User: The target is protein S100-A8: MLTELEKALNSIIDVYHKYSLIKGNFHAVYRDDLKKLLETECPQYIRKKGADVWFKELDINTDGAVNFQEFLILVIKMGVAAHKKSHEESHKE

The starting nanobody, numbered sequentially, is: QVQLQESGGGLVQAGDSLRLSCTTSGSGFIILASGWFRQAPGEEREFGASINSDGNTYYADSVKGRFTISRDNAKNTVYLQMNSLKAEDTAVYYCAAFVRLLGIPYQWRDYWGQGTQVTVSS

A model of the two together, with the target as the first chain:
Amino acid sequence: MLTELEKALNSIIDVYHKYSLIKGNFHAVYRDDLKKLLETECPQYIRKKGADVWFKELDINTDGAVNFQEFLILVIKMGVAAHKKSHEESHKE
Amino acid sequence: QVQLQESGGGLVQAGDSLRLSCTTSGSGFIILASGWFRQAPGEEREFGASINSDGNTYYADSVKGRFTISRDNAKNTVYLQMNSLKAEDTAVYYCAAFVRLLGIPYQWRDYWGQGTQVTVSS
């Protein structure tokens, strides 16, 4: 029986593999694959930064691909932003 | 258990062709991608070619145009057709598979063959 946290982690891992297995190294998300990931999986406040900017930020070891550990940086930034938004009061608009 | 077995290596001359095979045996898994890697003496293992479950292929620049990866799903076998072989292609060639083990919880695993020697003499 999986815990709720284990289910959530499996979902994150599944998302990564959907893009890392498009082509090439099994554990690599290339620049064009990251663009697809951002467009499909991420909210607008993440996507607006742009795929090239995200790729440069995430490819820490500069090997031309985003590995799973680097992908988790994106997930952390999304999680922090989403959690903060979930606690904000609506002012207007 | 998941096991990978390479075959087809050997000694050939520069310019020759060689076809490697990798058969995956066992049960309780889905192959998400397969690939060939190689390792020359004193060097790190390097990527050569891959094929995913959709049939899309990808090649390292050093082998592009000379090597072709293909798959026969009915036989759980992946092939590497190596043409126009050069002395620098001399290496131990490893097949690899990225699988999802069926069951709960989900498990993703890399499996590797034992390797097959390819030697290209000039």

Model: All structures and binding effects here are computed predictions, not laboratory measurements.

User: The first design combines p.Asn52Leu, p.Phe98Leu and p.Tyr106Lys. Binder Asn52 in CDR2 hydrogen-bonds to the backbone of target Leu21 and Ile22. In CDR3, Phe98 lies against target His17, Leu21, Phe26 and His27, while Tyr106 grazes target Asn10. How would you describe the impact on binding?

Model: Strongly negative, the predictions say, and the starting nanobody remains the parent. The variant finds no reliable placement on the target. Leucine cannot make asparagine's side-chain hydrogen bonds, and two aromatic rings are gone, but the blame cannot be divided.

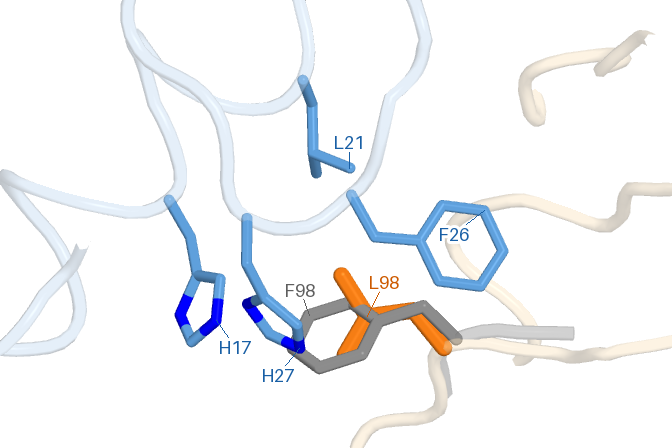
The p.Phe98Leu site with target His17, Leu21, Phe26 and His27, showing the old side chain in gray, the new in orange and target residues in blue. Each close-up shows one of several predicted models, with close polar atoms joined by dashes; the text goes by what most predictions agree on, which may be fewer bonds.

User: Binder Ala97, in CDR3, only brushes target Phe26. If p.Ala97Ile were built, would it beat the parent?

Model: Most likely, yes, by prediction, so it becomes the parent. Ile97 still only brushes Phe26, while binder Pro105 leaves target Leu2 and binder Trp108 leaves target Asn10. The contacts do not explain the gain.

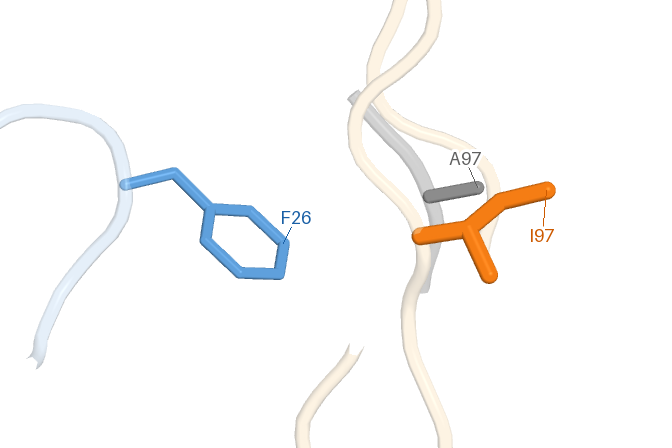
The p.Ala97Ile mutation with target Phe26.

User: Take p.Phe98Leu alone, replacing the binder ring that meets target His17, Leu21, Phe26 and His27. Which binds more tightly, variant or parent?

Model: The parent is predicted to, and it stays. Leu98 reaches the same residues, but a broad, flat ring probably fits this largely aromatic patch better than a smaller, branched side chain.

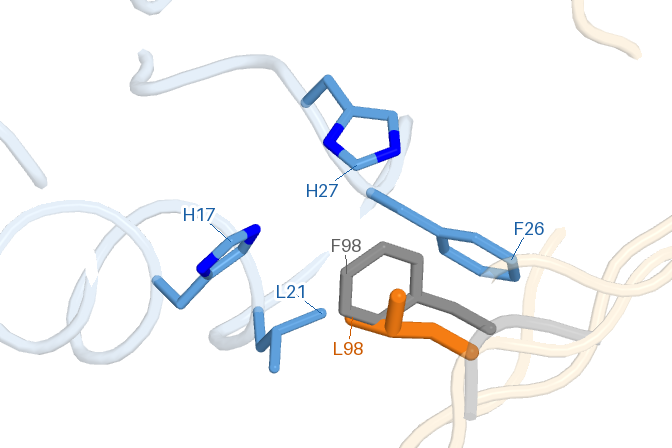
The p.Phe98Leu mutation with target His17, Leu21, Phe26 and His27.

User: In the current parent, binder Tyr106 rests against target Leu2, Asn10 and Asp14. What is the impact of p.Tyr106His?

Model: Positive in the predictions, making this the new parent. His106 keeps Asn10 and hydrogen-bonds to Asp14, whose carboxylate plausibly suits a ring nitrogen as donor. In the framework, binder Phe37 gains contact with target Phe26, and binder Phe47 with target Asn25.

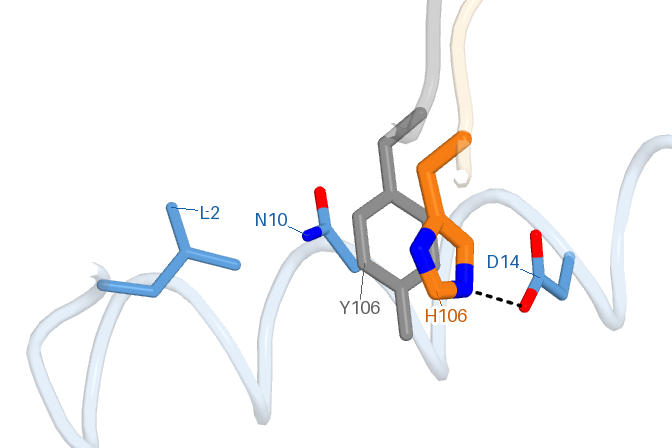
The p.Tyr106His mutation with target Leu2, Asn10 and Asp14.

User: Would p.His106Leu, replacing that binder contact with target Asn10 and Asp14, beat the parent?

Model: Probably not; it is predicted to fall far short, so histidine stays. Leu106 still meets Asn10 but cannot hydrogen-bond to Asp14, a likely cost on this polar stretch of helix. Binder Phe37 also loses target Phe26.

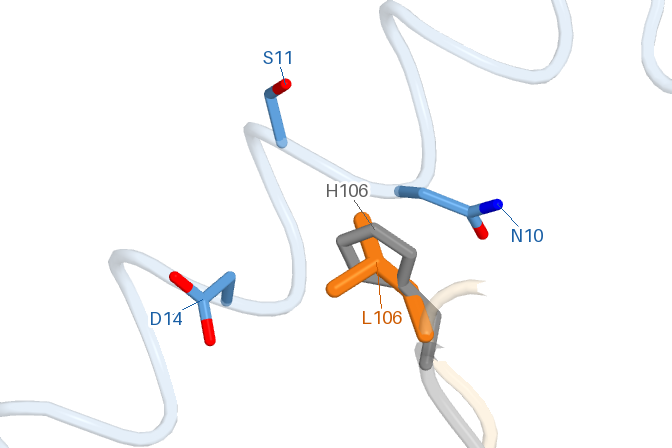
The p.His106Leu mutation with target Asn10, Ser11 and Asp14.

User: Binder Trp108, in CDR3, lies against target Ile13 and His17. Which binds more tightly, p.Trp108Arg or the parent?

Model: The parent, by a wide predicted margin, so it is kept. Arg108 forms a salt bridge with target Asp14 but gives up both old contacts. Binder Phe47 also loses target Asn25, and binder Tyr58 loses target Tyr30. A charge pair apparently cannot replace an aromatic surface against this helix.

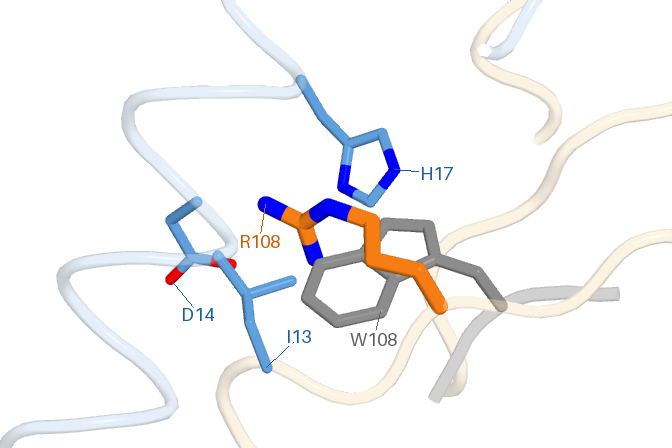
The p.Trp108Arg mutation with target Ile13, Asp14 and His17.

User: Binder His106 touches target Asn10 and bonds to Asp14. How would p.His106Thr affect binding?

Model: Very negatively, by prediction, and the parent stands. Thr106 just skims Asn10. Its hydroxyl can donate a hydrogen bond, but the side chain is probably too short to reach Asp14.

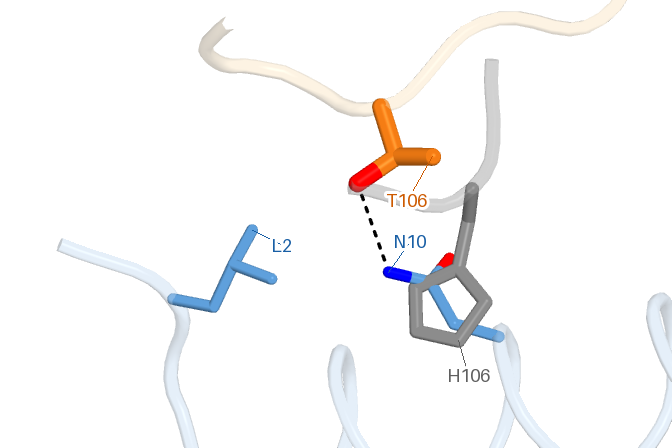
The p.His106Thr mutation with target Leu2 and Asn10, the old binder overlaid on the new pose.

User: Next come p.Leu32His, p.Ala33Ile and p.Ile97Asp together. In CDR1, binder Leu32 meets target Leu21 and binder Ala33 meets target Phe26, which binder Ile97 also brushes. Would this design beat the parent?

Model: Probably not; its predicted binding is far weaker, and it is dropped. Ile33 reaches both Leu21 and Phe26, but His32 hardly meets Leu21 and Asp97 has no lasting target contact. Swapping hydrophobic residues for polar or charged ones may be the cost, though no mutation is isolated.

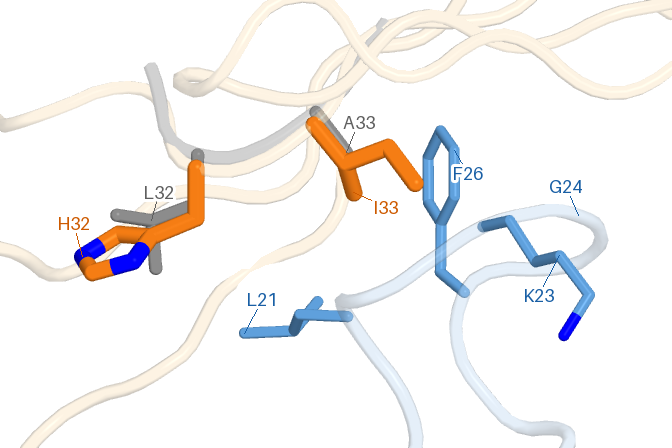
The p.Ala33Ile and p.Leu32His mutations with target Leu21, Lys23, Gly24 and Phe26.

User: Now combine p.Ala33Ile, p.Thr57Ile and p.Asp110Glu. Binder Ala33 touches target Phe26, binder Thr57 in CDR2 has no stable target contact, and binder Asp110 in CDR3 touches and hydrogen-bonds to target His27. Which binds more tightly, variant or parent?

Model: The variant is predicted to, and all three mutations carry forward. Ile33 spans target Leu21, Lys23 and Phe26, while Glu110 keeps the His27 bond and adds Phe26. Ile57 stays off the target. Binder Asn52 gains packing against target Ile22, and binder Phe47 loses target Asn25. Fuller coverage of the target loop may explain the gain, but no single mutation can claim it.

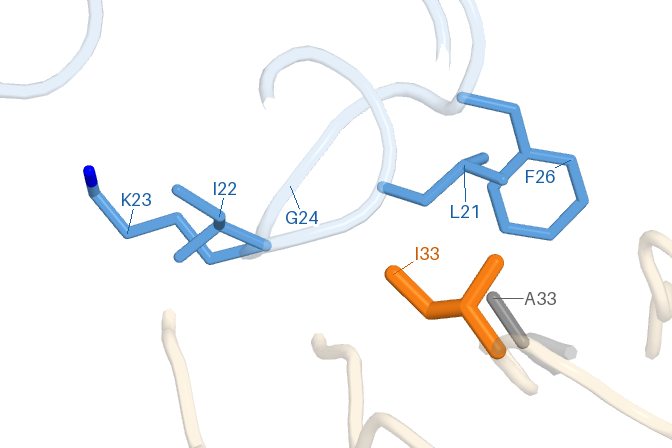
The p.Ala33Ile mutation with target Leu21, Ile22, Lys23, Gly24 and Phe26.

User: Binder Tyr58, in CDR2, covers target Lys23, Gly24 and Tyr30. What is the impact of p.Tyr58Gln?

Model: Negative, the predictions suggest, so tyrosine stays. Gln58 retains Lys23 and Gly24 but loses Tyr30, which probably favors an aromatic neighbor.

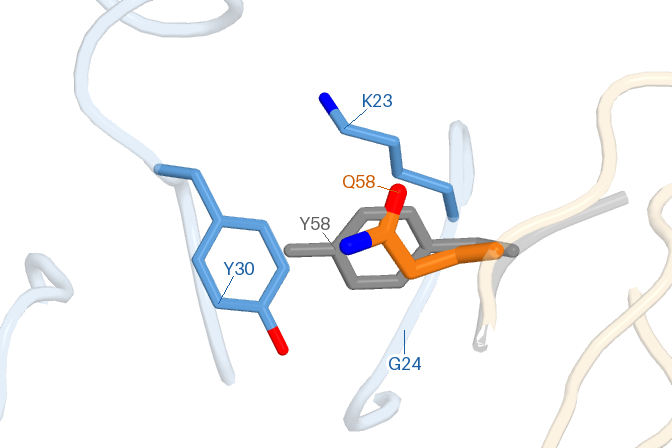
The p.Tyr58Gln mutation with target Lys23, Gly24 and Tyr30.

User: Binder Trp108 now rests only on target His17. Would p.Trp108Tyr beat the parent?

Model: Probably not; they are predicted to be about even, and the parent is retained. Tyr108 keeps His17 and hydrogen-bonds to target Asp14. Binder His106 gains packing against Asp14, while binder Ser50 loses packing against target Gly24. Given the arginine result, the aromatic ring seems to matter more here than bonding to Asp14.

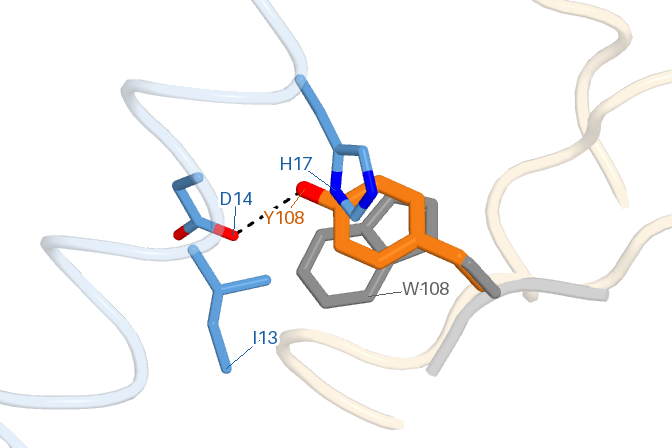
The p.Trp108Tyr mutation with target Ile13, Asp14 and His17.

User: Binder Ser53, in CDR2, makes no persistent target contact. Which binds more tightly, p.Ser53Ala or the parent?

Model: Neither; they look equivalent in the predictions, so serine stays. Ala53 is also off the target, which probably explains the tolerance, although binder Ser50 loses its packing against target Gly24.

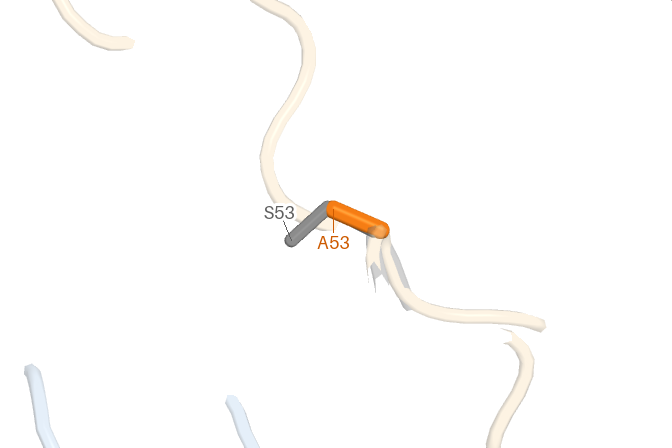
The p.Ser53Ala mutation, with no target residue close enough to draw.

User: Consider p.Ser50Gly, p.Phe98Trp and p.His106Phe together. Binder Ser50 in CDR2 touches target Gly24 and hydrogen-bonds to its backbone. Binder Phe98 meets target His17, Leu21, Phe26 and His27, and binder His106 meets target Asn10 and Asp14. What is the impact?

Model: Strongly negative by prediction, leaving the parent in place. The pose shifts. Gly50 only grazes target Leu21, Trp98 bonds to His17 but loses Leu21, and Phe106 lies against target Glu6, Leu9, Asn10 and Ile13. Binder Leu32 moves from Leu21 to target Asp14 and Lys18. Losing the Gly24 and Asp14 hydrogen bonds while enlarging a central ring may unseat the binder, but these effects cannot be separated.

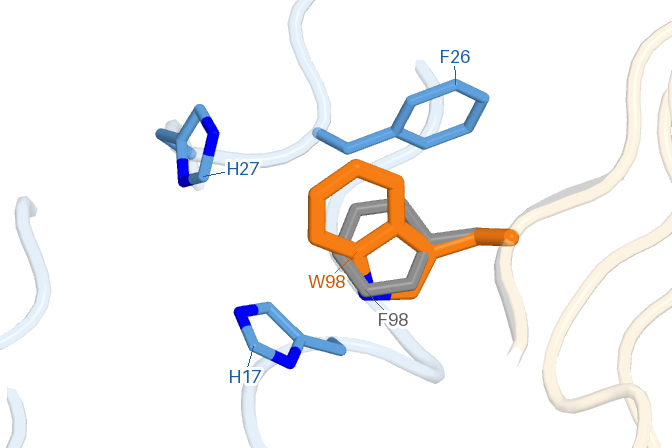
The p.Phe98Trp mutation with target His17, Phe26 and His27, the old binder overlaid on the new pose.

User: Binder Ile33 spans target Leu21, Lys23 and Phe26, binder Ser34 in CDR1 skims Phe26, and binder Trp108 touches target His17. Would p.Ile33Ala, p.Ser34Thr and p.Trp108Tyr together beat the parent?

Model: Probably not; the design is expected to fall short and is set aside. Ala33 keeps only Phe26, Thr34 still skims it, and Tyr108 meets target Ile13 and His17 and bonds to Asp14. Binder Asn52 loses packing against target Ile22. Since Tyr108 alone is neutral, suspicion falls on the CDR1 pair, perhaps the lost reach at position 33.

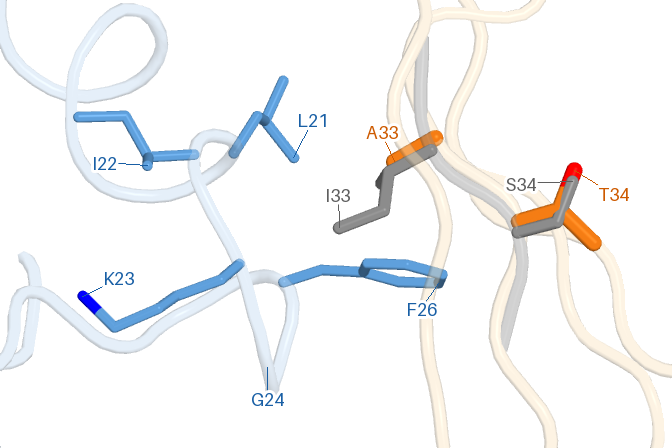
The p.Ile33Ala and p.Ser34Thr mutations with target Leu21, Ile22, Lys23, Gly24 and Phe26.

User: With p.His106Tyr, tyrosine returns where binder His106 touches target Asn10 and bonds to Asp14. Which binds more tightly, variant or parent?

Model: Neither, as modelled, and histidine stays. Tyr106 lies against both residues without the hydrogen bond, and binder Ser50 loses packing against target Gly24. Histidine's earlier edge thus seems to depend on the surrounding sequence. A polar ring reaching Asp14 may matter more than the bond itself.

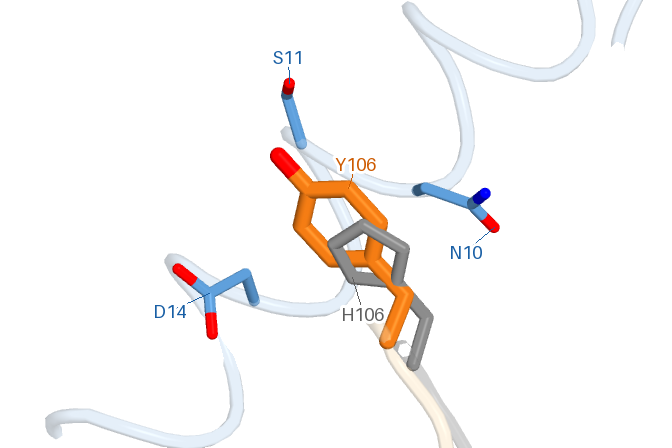
The p.His106Tyr mutation with target Asn10, Ser11 and Asp14.

User: And the impact of p.His106Val, at that same binder contact with target Asn10 and Asp14?

Model: Strongly negative in the predictions, so the parent holds. Val106 has no consistent target contact. Short and nonpolar, it probably offers neither the reach nor the chemistry for this site.

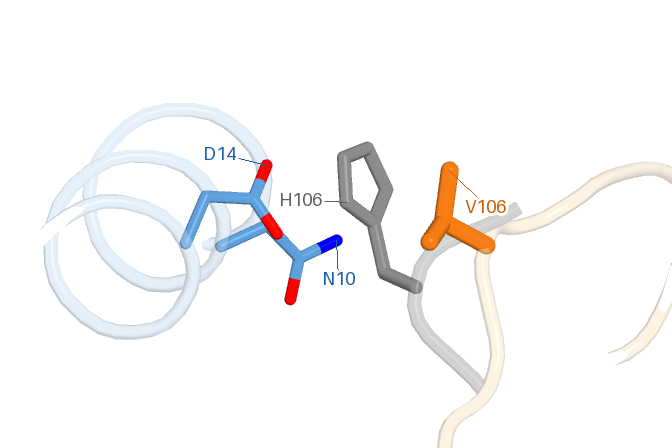
The p.His106Val mutation with target Asn10 and Asp14.

User: Binder Ser34 makes only glancing contact with target Phe26. Would p.Ser34Pro beat the parent?

Model: Probably not; predicted binding is weaker, so serine stays. Pro34 makes the same glancing contact, and binder Ser50 loses packing against target Gly24, as it also does in neutral designs. The contacts explain little, but proline may strain the backbone beside binder Ile33.

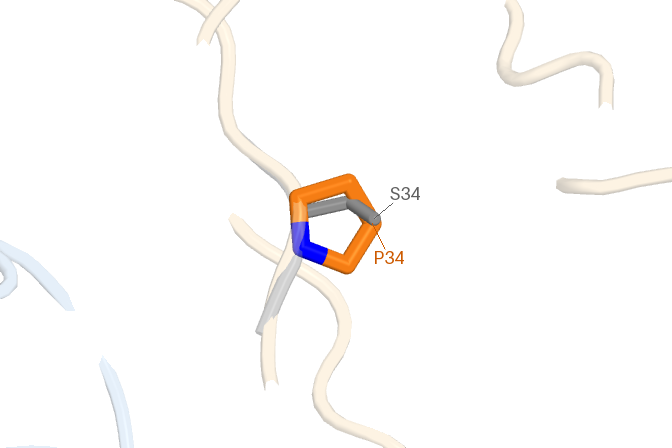
The p.Ser34Pro mutation, with no target residue close enough to draw.

User: Binder Gly35, in CDR1, also just brushes target Phe26. Which binds more tightly, p.Gly35Ile or the parent?

Model: The parent, by prediction, and it is kept. Ile35 presses against target Asn25 and Phe26, and binder Trp112 gains Phe26 too. The added contacts do not explain the decline; possibly the bulk crowds the space that glycine leaves for the target loop.

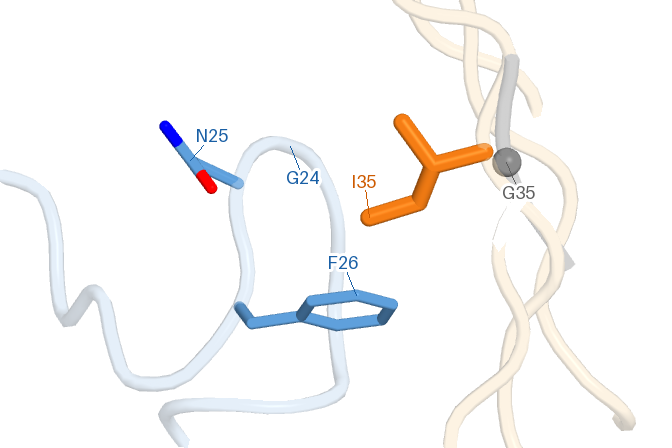
The p.Gly35Ile mutation with target Gly24, Asn25 and Phe26.

User: Which design is best overall?

Model: The one carrying p.Ala33Ile, p.Thr57Ile, p.Ala97Ile, p.Tyr106His and p.Asp110Glu. It is predicted to bind far better than the start, with a confidently modelled interface.

Its sequence is: QVQLQESGGGLVQAGDSLRLSCTTSGSGFIILISGWFRQAPGEEREFGASINSDGNIYYADSVKGRFTISRDNAKNTVYLQMNSLKAEDTAVYYCAIFVRLLGIPHQWREYWGQGTQVTVSS

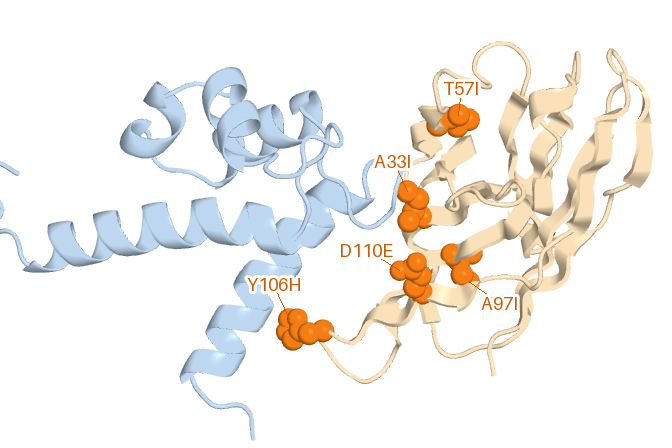
The final complex, with the target in pale blue, the binder in pale orange and side chains that differ from the start as orange spheres.

User: What does this target want from a binder?

Model: The predictions favor hydrophobic and aromatic cover around target Leu21 and Phe26. Binder Phe98 is central, joined by Leu32, Ile33, Phe37 and Ala96, and isoleucine is preferred to alanine at 97 despite little contact. Along the target loop, binder Ser50 and Asn52 supply small polar side chains that bond to the backbone, Phe47 covers target Gly24, Tyr58 reaches target Tyr30, and Glu110 bonds to target His27.

Against the target helix, they favor a polar ring, histidine or tyrosine, at binder 106 for Asn10 and Asp14, and tryptophan or tyrosine at binder 108 for His17. In the binder, they disfavor short or aliphatic residues at 106, arginine at 108, giving up the rings at 58 and 98, proline at 34 and a bulky isoleucine at 35.